The site on this ROK family protein from Gammaproteobacteria posed a problem of mixed chemistry. Its largely helical surface put greasy side chains right beside acidic and basic ones, so an antibody Fv had to cover the former without leaving the latter buried and unpaired. All structures and binding outcomes here were computed, not measured.

Target sequence: MDDCHISAICKAANKGDLLATEVIEHVGRYLGKAISIAINLFNPQKVVIAGEIIEADKILLPAIQGCINTQVLKNFRQNLPVVTSQLDHQSAIGAFALAKRAMLNGVLLQRLLEN

Starting Fv: VH: QVQLVQSGAEVKKPGSSVKVSCKASGGSVSRAKIGWVRQAPGQGLEWVGSVVSALGLTNYARKFQGRVTITADKSSNIAYMELTSLRFEDTAVYYCARDEPLLVKSDSDRYVHAMAVWGQGTTVTVSS VL: QSALTQPPSASGSPGQSVTISCTGTYNDVGIFNYISWYQQHAGKVPKLMIFEVSERPSGVPDRFSGSKSGNTASLTVSGLQAEDEADYYCSSYVKATGTYVFGGGTKLTVL

Predicted complex (target, then binder):
Amino acid sequence: MDDCHISAICKAANKGDLLATEVIEHVGRYLGKAISIAINLFNPQKVVIAGEIIEADKILLPAIQGCINTQVLKNFRQNLPVVTSQLDHQSAIGAFALAKRAMLNGVLLQRLLEN
Amino acid sequence: QVQLVQSGAEVKKPGSSVKVSCKASGGSVSRAKIGWVRQAPGQGLEWVGSVVSALGLTNYARKFQGRVTITADKSSNIAYMELTSLRFEDTAVYYCARDEPLLVKSDSDRYVHAMAVWGQGTTVTVSS
Amino acid sequence: QSALTQPPSASGSPGQSVTISCTGTYNDVGIFNYISWYQQHAGKVPKLMIFEVSERPSGVPDRFSGSKSGNTASLTVSGLQAEDEADYYCSSYVKATGTYVFGGGTKLTVL
């Protein structure tokens, strides 16, 4: 299904493929912008990133962290862990529950998850 | 072996536009990242923008956003940079460059975010 | 707006070592590991000498080396030769925006 395409892209990016790397970095910039907005709105204690895309975390996380470093209020990004979760499909329902409860009640995070 | 050959020199009036071409041989322009870098007389290198045409992805330096369009045509294997609303300060040599996998000491090839292959440059002169 | 700062000039005698610095700002430093160095002889096109801080493309001699400490990247040219006389530019790929920035360039003179 669609999930096998994501893993194939991640594997290609991890091996240095130009197009796959650009795809992962582009996704990372989009996620990083959305995550930065969420951090500024909710001041969370932790950010957990889940989904098959984290297979390319060495490419993805630097793009996300770069956005946070430039777009998040200094008080909110100090000592803010940004980590990945290796949940499989059977456990994926809980992965996003690690975000602050106030954020998860908002429409914004559901739109990010569905995007 | 990739080579980049650019269009010839241009003389333009202020307020007009210029479109510089960059033809690739030995590799696909659409599946590569093609960047544009300019150098005003006696000045340093300044990044203008880039395109990855196969993905429809463009990035422009903030200073040029709204005035520059970078494209690539798969069928002709030519990349283009168009700069509009030209000013005297836009007088420069404009280079295209290709970001491609490089051999490293410890690895075979990988994408490294560096401009390894350069065109010969196109002089654009903006004068009244 | 962020810029990479290089000294405008550097010099050395044949056989000596010369180090050229490239300093980024706070906004460029947190993921600042995509640093490249370009050599440009007068009237010629730039040539990639170093990428990813310290890696050399095939065909670049090992007397060209790169390093980074904090907000500053360095290009060191050891065993200086007359043909090393050129302008040297550092560059950074900004992963957060997908853009590049260049330093102002350093004119290296060989005495």

Numbering runs sequentially along each chain, rather than by an antibody scheme. Each step was compared with the parent sequence, meaning the best design up to then.

In the starting model, VH Val52, Ala54, Leu55 and Leu57 covered target Leu19, Glu22, Val23 and His26. Target Glu22 also paired with VH Lys33 and Tyr111, while target Glu25 paired with VH His113, VL Tyr93 and VL Lys95.

## Step 1: VL p.Gly98Leu

Gly98 in CDR-L3 only grazed target Arg29. The short version for p.Gly98Leu: likely much worse binding, so it was dropped. The variant could not be placed reliably on the target. The loop may have lacked room for a side chain, or needed a backbone shape that favors glycine.

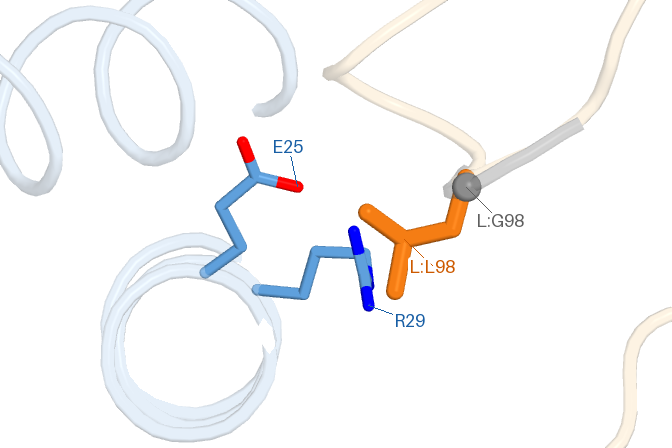
VL p.Gly98Leu overlaid on the parent pose near target Glu25 and Arg29, with the old residue gray, the new one orange and the target blue. In every panel, a dashed line is a polar contact in that particular model; some don't hold up in repeat predictions, and the text doesn't count them.

## Step 2: VL p.Gly30Asp

Gly30 in CDR-L1 had no consistent target contact. With p.Gly30Asp, predicted binding improved, and the variant became the parent sequence. Asp30 just reached target Pro62, too little to explain the gain. It may have steadied the loop or offered a polar group at the rim of the site.

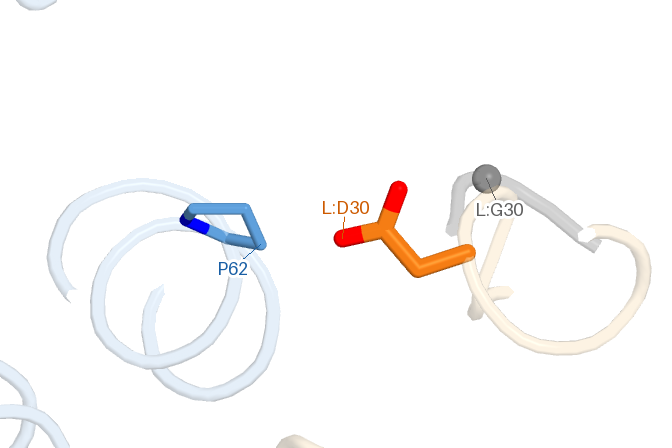
VL p.Gly30Asp near target Pro62, with the earlier binder overlaid on the new pose.

## Step 3: VL p.Ile31Val

Ile31, next along CDR-L1, did not engage the target. The p.Ile31Val variant was predicted to bind about as tightly as the parent sequence, which stayed. Valine made no lasting contact either, so the lost methylene probably mattered little.

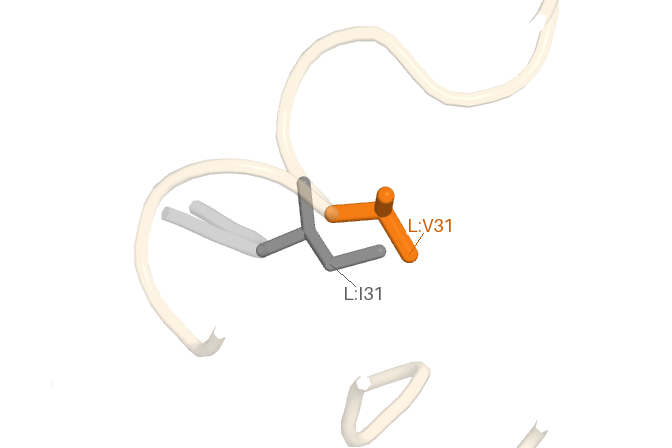
VL p.Ile31Val, with no target residue close enough to draw.

## Step 4: VL p.Phe32His

Phe32 in CDR-L1 also lacked a stable target contact. From what the model said, p.Phe32His likely diminished binding sharply, and it was discarded. No trustworthy bound arrangement emerged, and the contacts offered no explanation.

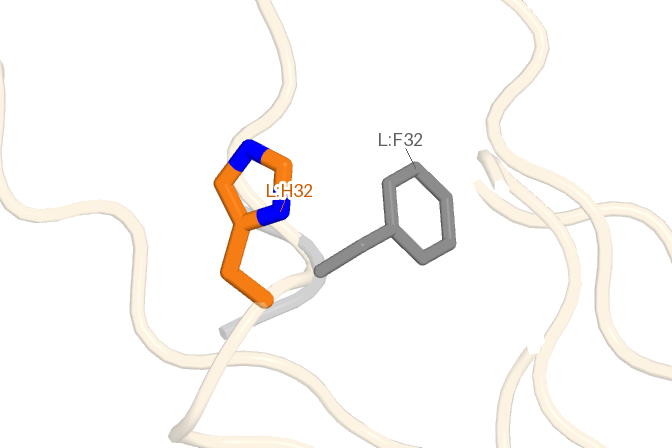
VL p.Phe32His, with no target residue within drawing range.

## Step 5: VH p.Leu103Arg

Leu103 in CDR-H3 had no regular partner on the target. What p.Leu103Arg did to predicted binding was strengthen it, so it was carried forward. Arg103 made no consistent contact itself, but VH Arg31 now rested against target Leu19. The benefit was presumably indirect, perhaps through a change in how the loops sat.

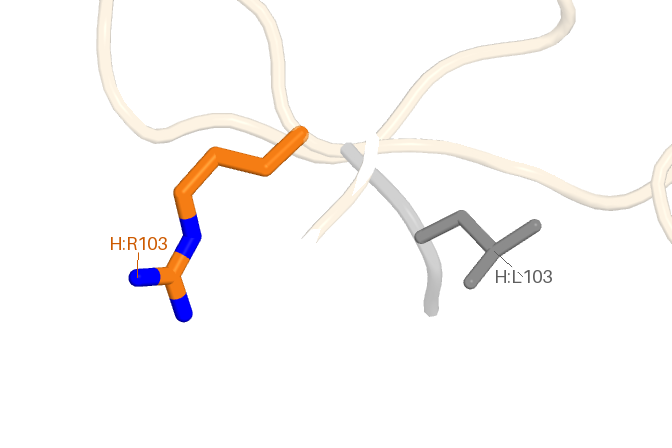
VH p.Leu103Arg, with the earlier binder overlaid on the new pose and no target residue near enough to show.

## Step 6: VH p.Asp109Gly

Asp109 in CDR-H3 brushed target Lys15. The short version for p.Asp109Gly: likely no change in binding, and the parent sequence stood. Glycine lost that faint contact, suggesting that these opposite charges had never formed a useful pair.

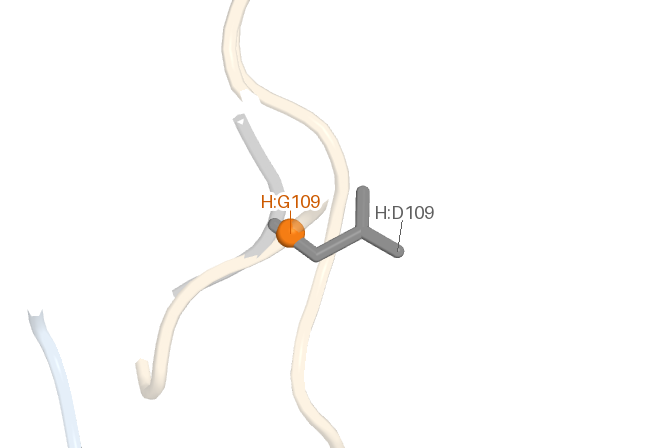
VH p.Asp109Gly, with no target residue close enough to draw.

## Step 7: VH p.Arg31Val

Arg31 in CDR-H1 lay against target Leu19. With p.Arg31Val, modelled binding weakened, so arginine stayed. Valine still touched Leu19, while VH Leu55 gained contact with target Glu22 and VL Asp30 hydrogen-bonded to target Asn69. These contacts did not account for the loss, though arginine's reach or charge may have helped.

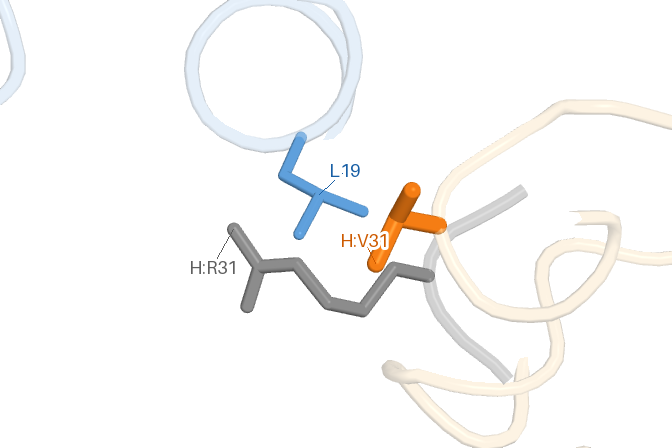
VH p.Arg31Val beside target Leu19.

## Step 8: VL p.Lys95Phe

Lys95 in CDR-L3 lay against target Glu25 and Pro62, formed a salt bridge with Glu25, and made a backbone hydrogen bond to target Arg29. The p.Lys95Phe variant was predicted to bind more tightly than the parent sequence and replaced it.

Phenylalanine gave up the salt bridge but kept the packing and the backbone bond. A flat, rigid ring plausibly covered the proline and the glutamate's carbon stem better than a flexible lysine. Glu25 also had other polar partners, which may have made the salt bridge expendable.

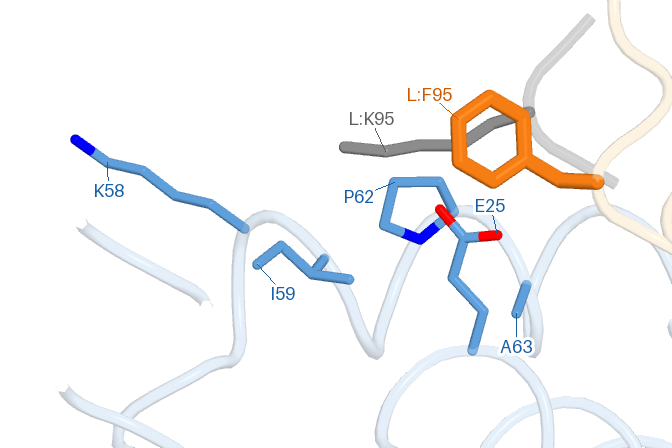
VL p.Lys95Phe among target Glu25, Lys58, Ile59, Pro62 and Ala63.

## Step 9: VL p.Ala96Pro

Ala96 in CDR-L3 sat against target Gly66 and Cys67. From what the model said, p.Ala96Pro likely diminished binding, and it was not kept. Proline touched the same residues, so the cost probably lay in the backbone, where its ring restricts rotation and removes the amide hydrogen.

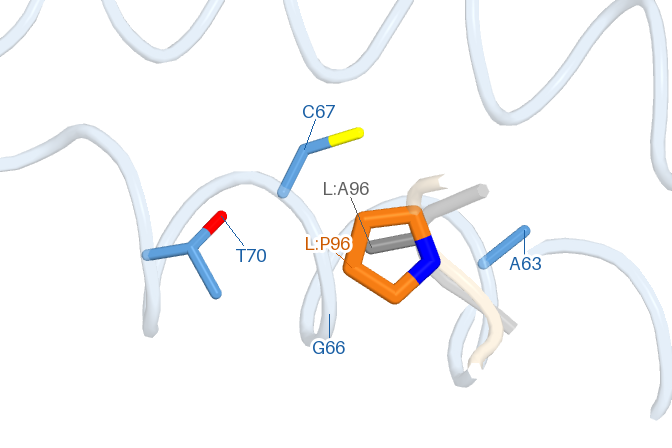
VL p.Ala96Pro facing target Ala63, Gly66, Cys67 and Thr70.

## Step 10: VL p.Phe32Lys

VL Phe32 still had no firm hold on the target. What p.Phe32Lys did to predicted binding was leave it about as it was, and phenylalanine stayed. Lysine found no lasting partner either. Its tolerance argued against a simple need for a hydrophobic ring, leaving the histidine result, obtained on an earlier parent sequence, unexplained.

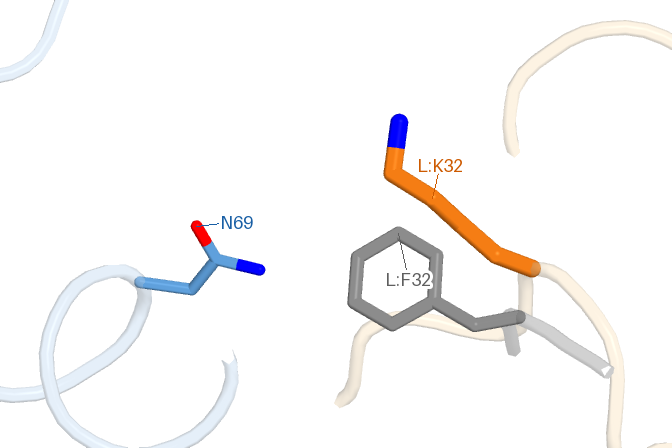
VL p.Phe32Lys near target Asn69.

## Step 11: VL p.Tyr26Asp

Tyr26 in CDR-L1 made glancing contact with target Lys74. The short version for p.Tyr26Asp: likely no change in binding, so it was not adopted. The shorter aspartate held no contact and was probably too distant to pair with the lysine.

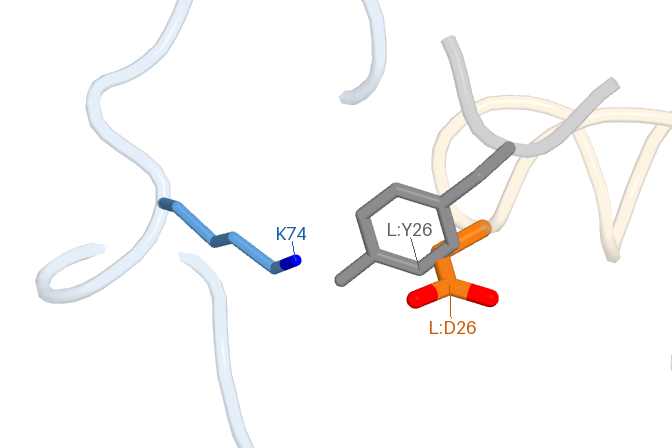
VL p.Tyr26Asp near target Lys74.

## Step 12: VH p.Val112Arg

Val112 lay between the contacting Tyr111 and His113 in CDR-H3 without engaging the target itself. With p.Val112Arg, computed binding held steady, and the parent sequence was retained. Arginine also found no partner, suggesting that this side chain pointed away from the site.

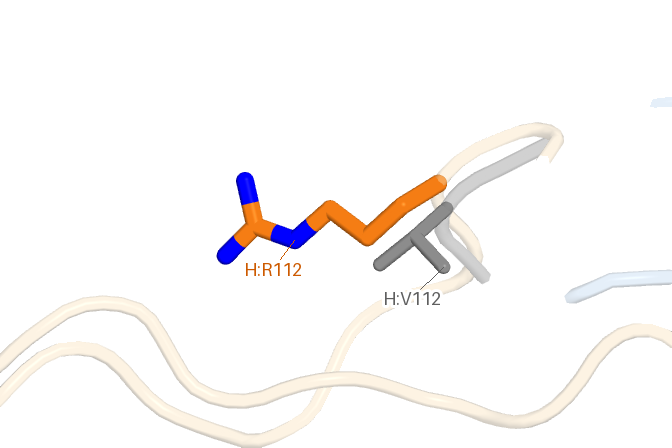
VH p.Val112Arg, with no target residue near enough to show.

## Step 13: VL p.Gly98Gln

VL Gly98 remained at the fringe of target Arg29. The p.Gly98Gln variant was predicted to bind far less tightly than the parent sequence and was set aside.

Glutamine lay against Arg29 and hydrogen-bonded to it, but the Fv shifted. VL Phe95 gained packing on Arg29 and VH Leu55 on target Glu22, while VH Val52, Leu55 and Leu57 lost target Glu22, Val23 and His26, respectively. Since greasy leucine and polar glutamine both fared badly, glycine's small size or backbone freedom probably mattered.

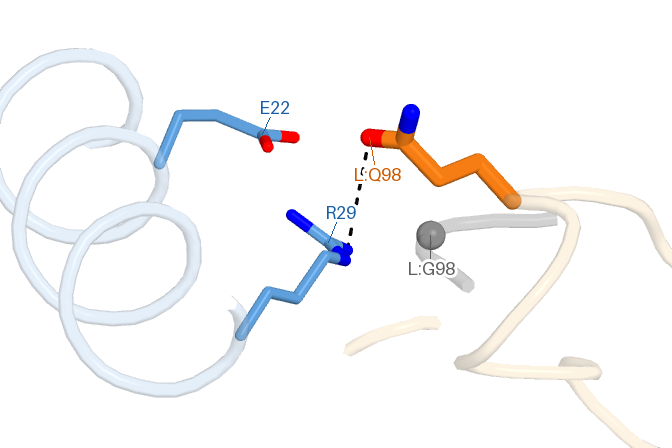
VL p.Gly98Gln with target Glu22 and Arg29.

## Step 14: VH p.Ser53Tyr

Ser53 in CDR-H2 skimmed target Arg111. From what the model said, p.Ser53Tyr likely had no effect on binding, and serine stayed. Tyrosine's contact with Arg111 was just as faint, so the ring apparently had room but little to grip.

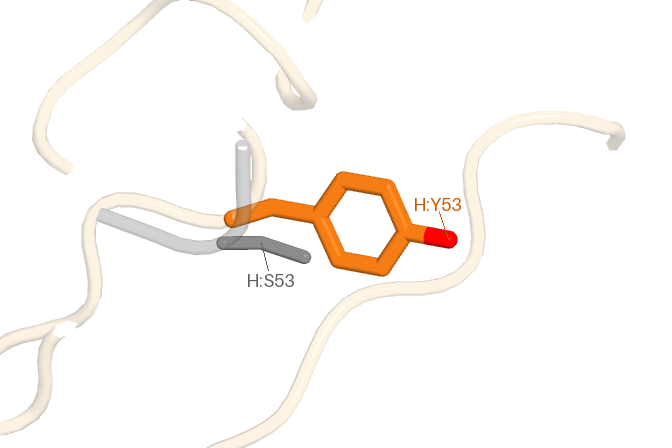
VH p.Ser53Tyr, with no target residue within drawing range.

## Step 15: VL p.Ala96Gln

VL Ala96 still rested on target Gly66 and Cys67. What p.Ala96Gln did to modelled binding was leave it essentially unchanged, so alanine remained. Glutamine kept both contacts. That a larger residue fitted supported the idea that proline's trouble had been its backbone.

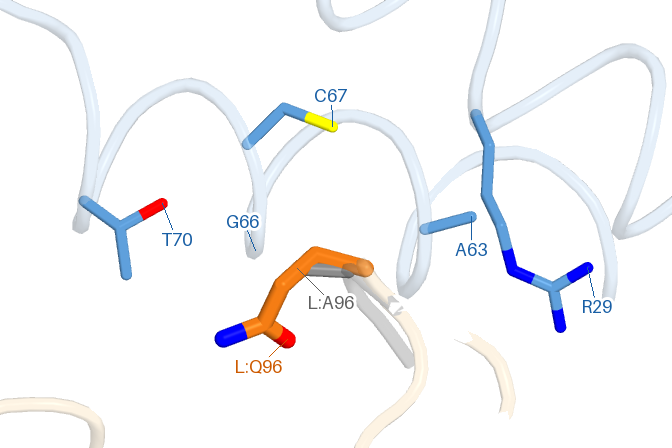
VL p.Ala96Gln among target Arg29, Ala63, Gly66, Cys67 and Thr70.

## Step 16: VH p.Ser53Asp

VH Ser53 had only its marginal contact with target Arg111. The short version for p.Ser53Asp: likely no change in binding, and it was not carried forward. Aspartate formed no salt bridge, and VH Leu57 lost contact with target His26. Together with the tyrosine result, this suggested a permissive position.

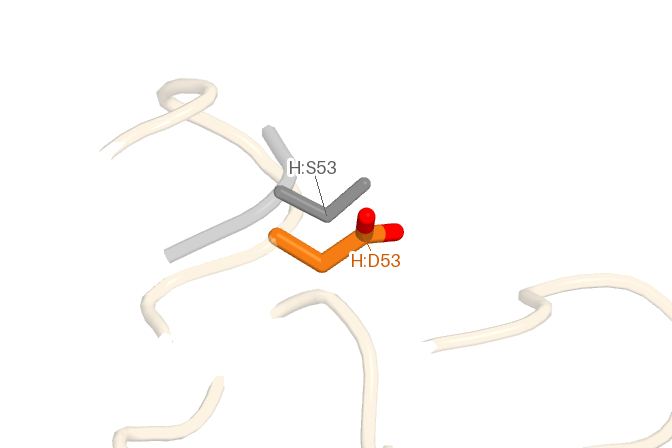
VH p.Ser53Asp, with no target residue close enough to draw.

## The resulting design

The best design carried VH p.Leu103Arg + VL p.Gly30Asp + VL p.Lys95Phe. It was predicted to bind far better than the starting Fv, with moderate confidence in the modelled interface.

Final Fv: VH: QVQLVQSGAEVKKPGSSVKVSCKASGGSVSRAKIGWVRQAPGQGLEWVGSVVSALGLTNYARKFQGRVTITADKSSNIAYMELTSLRFEDTAVYYCARDEPLRVKSDSDRYVHAMAVWGQGTTVTVSS VL: QSALTQPPSASGSPGQSVTISCTGTYNDVDIFNYISWYQQHAGKVPKLMIFEVSERPSGVPDRFSGSKSGNTASLTVSGLQAEDEADYYCSSYVFATGTYVFGGGTKLTVL

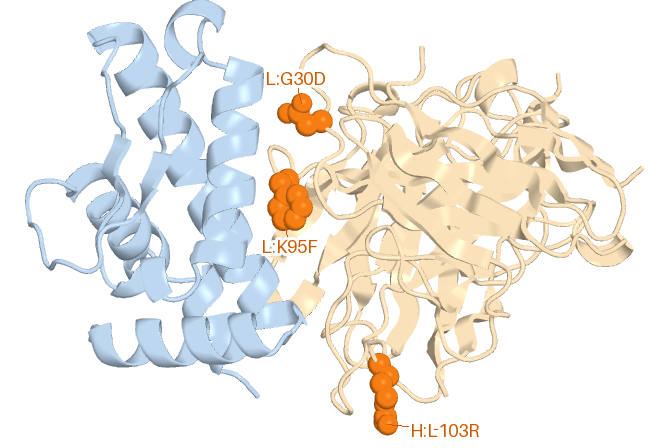
The final complex, with the target pale blue, the binder pale orange and the side chains that differ from the start as orange spheres.

## What this target wants

The predictions favored nonpolar cover from VH Val52, Ala54, Leu55 and Leu57 across target Leu19, Glu22, Val23, His26, Leu108 and Leu112. The target's glutamates kept polar partners: VH Lys33 and Tyr111 for Glu22, and VH His113 and VL Tyr93 for Glu25. VH Tyr111 also covered target Leu18 and Thr21 and bonded backbone to backbone with target Gly16. None of these binder residues was substituted, so their roles rested on the modelled structures alone.

Among the positions tested, the predictions favored an aromatic ring at VL 95 over target Glu25 and Pro62, and aspartate at VL 30, which hydrogen-bonded to target Asn69 in the final model. They also favored arginine at VH 31 and 103, glycine at VL 98, and alanine or glutamine at VL 96.

They argued against adding a side chain at VL 98, and against proline at VL 96, histidine at VL 32 and valine at VH 31. Placing an acid near a lightly touched lysine or arginine on the target's rim brought no predicted gain.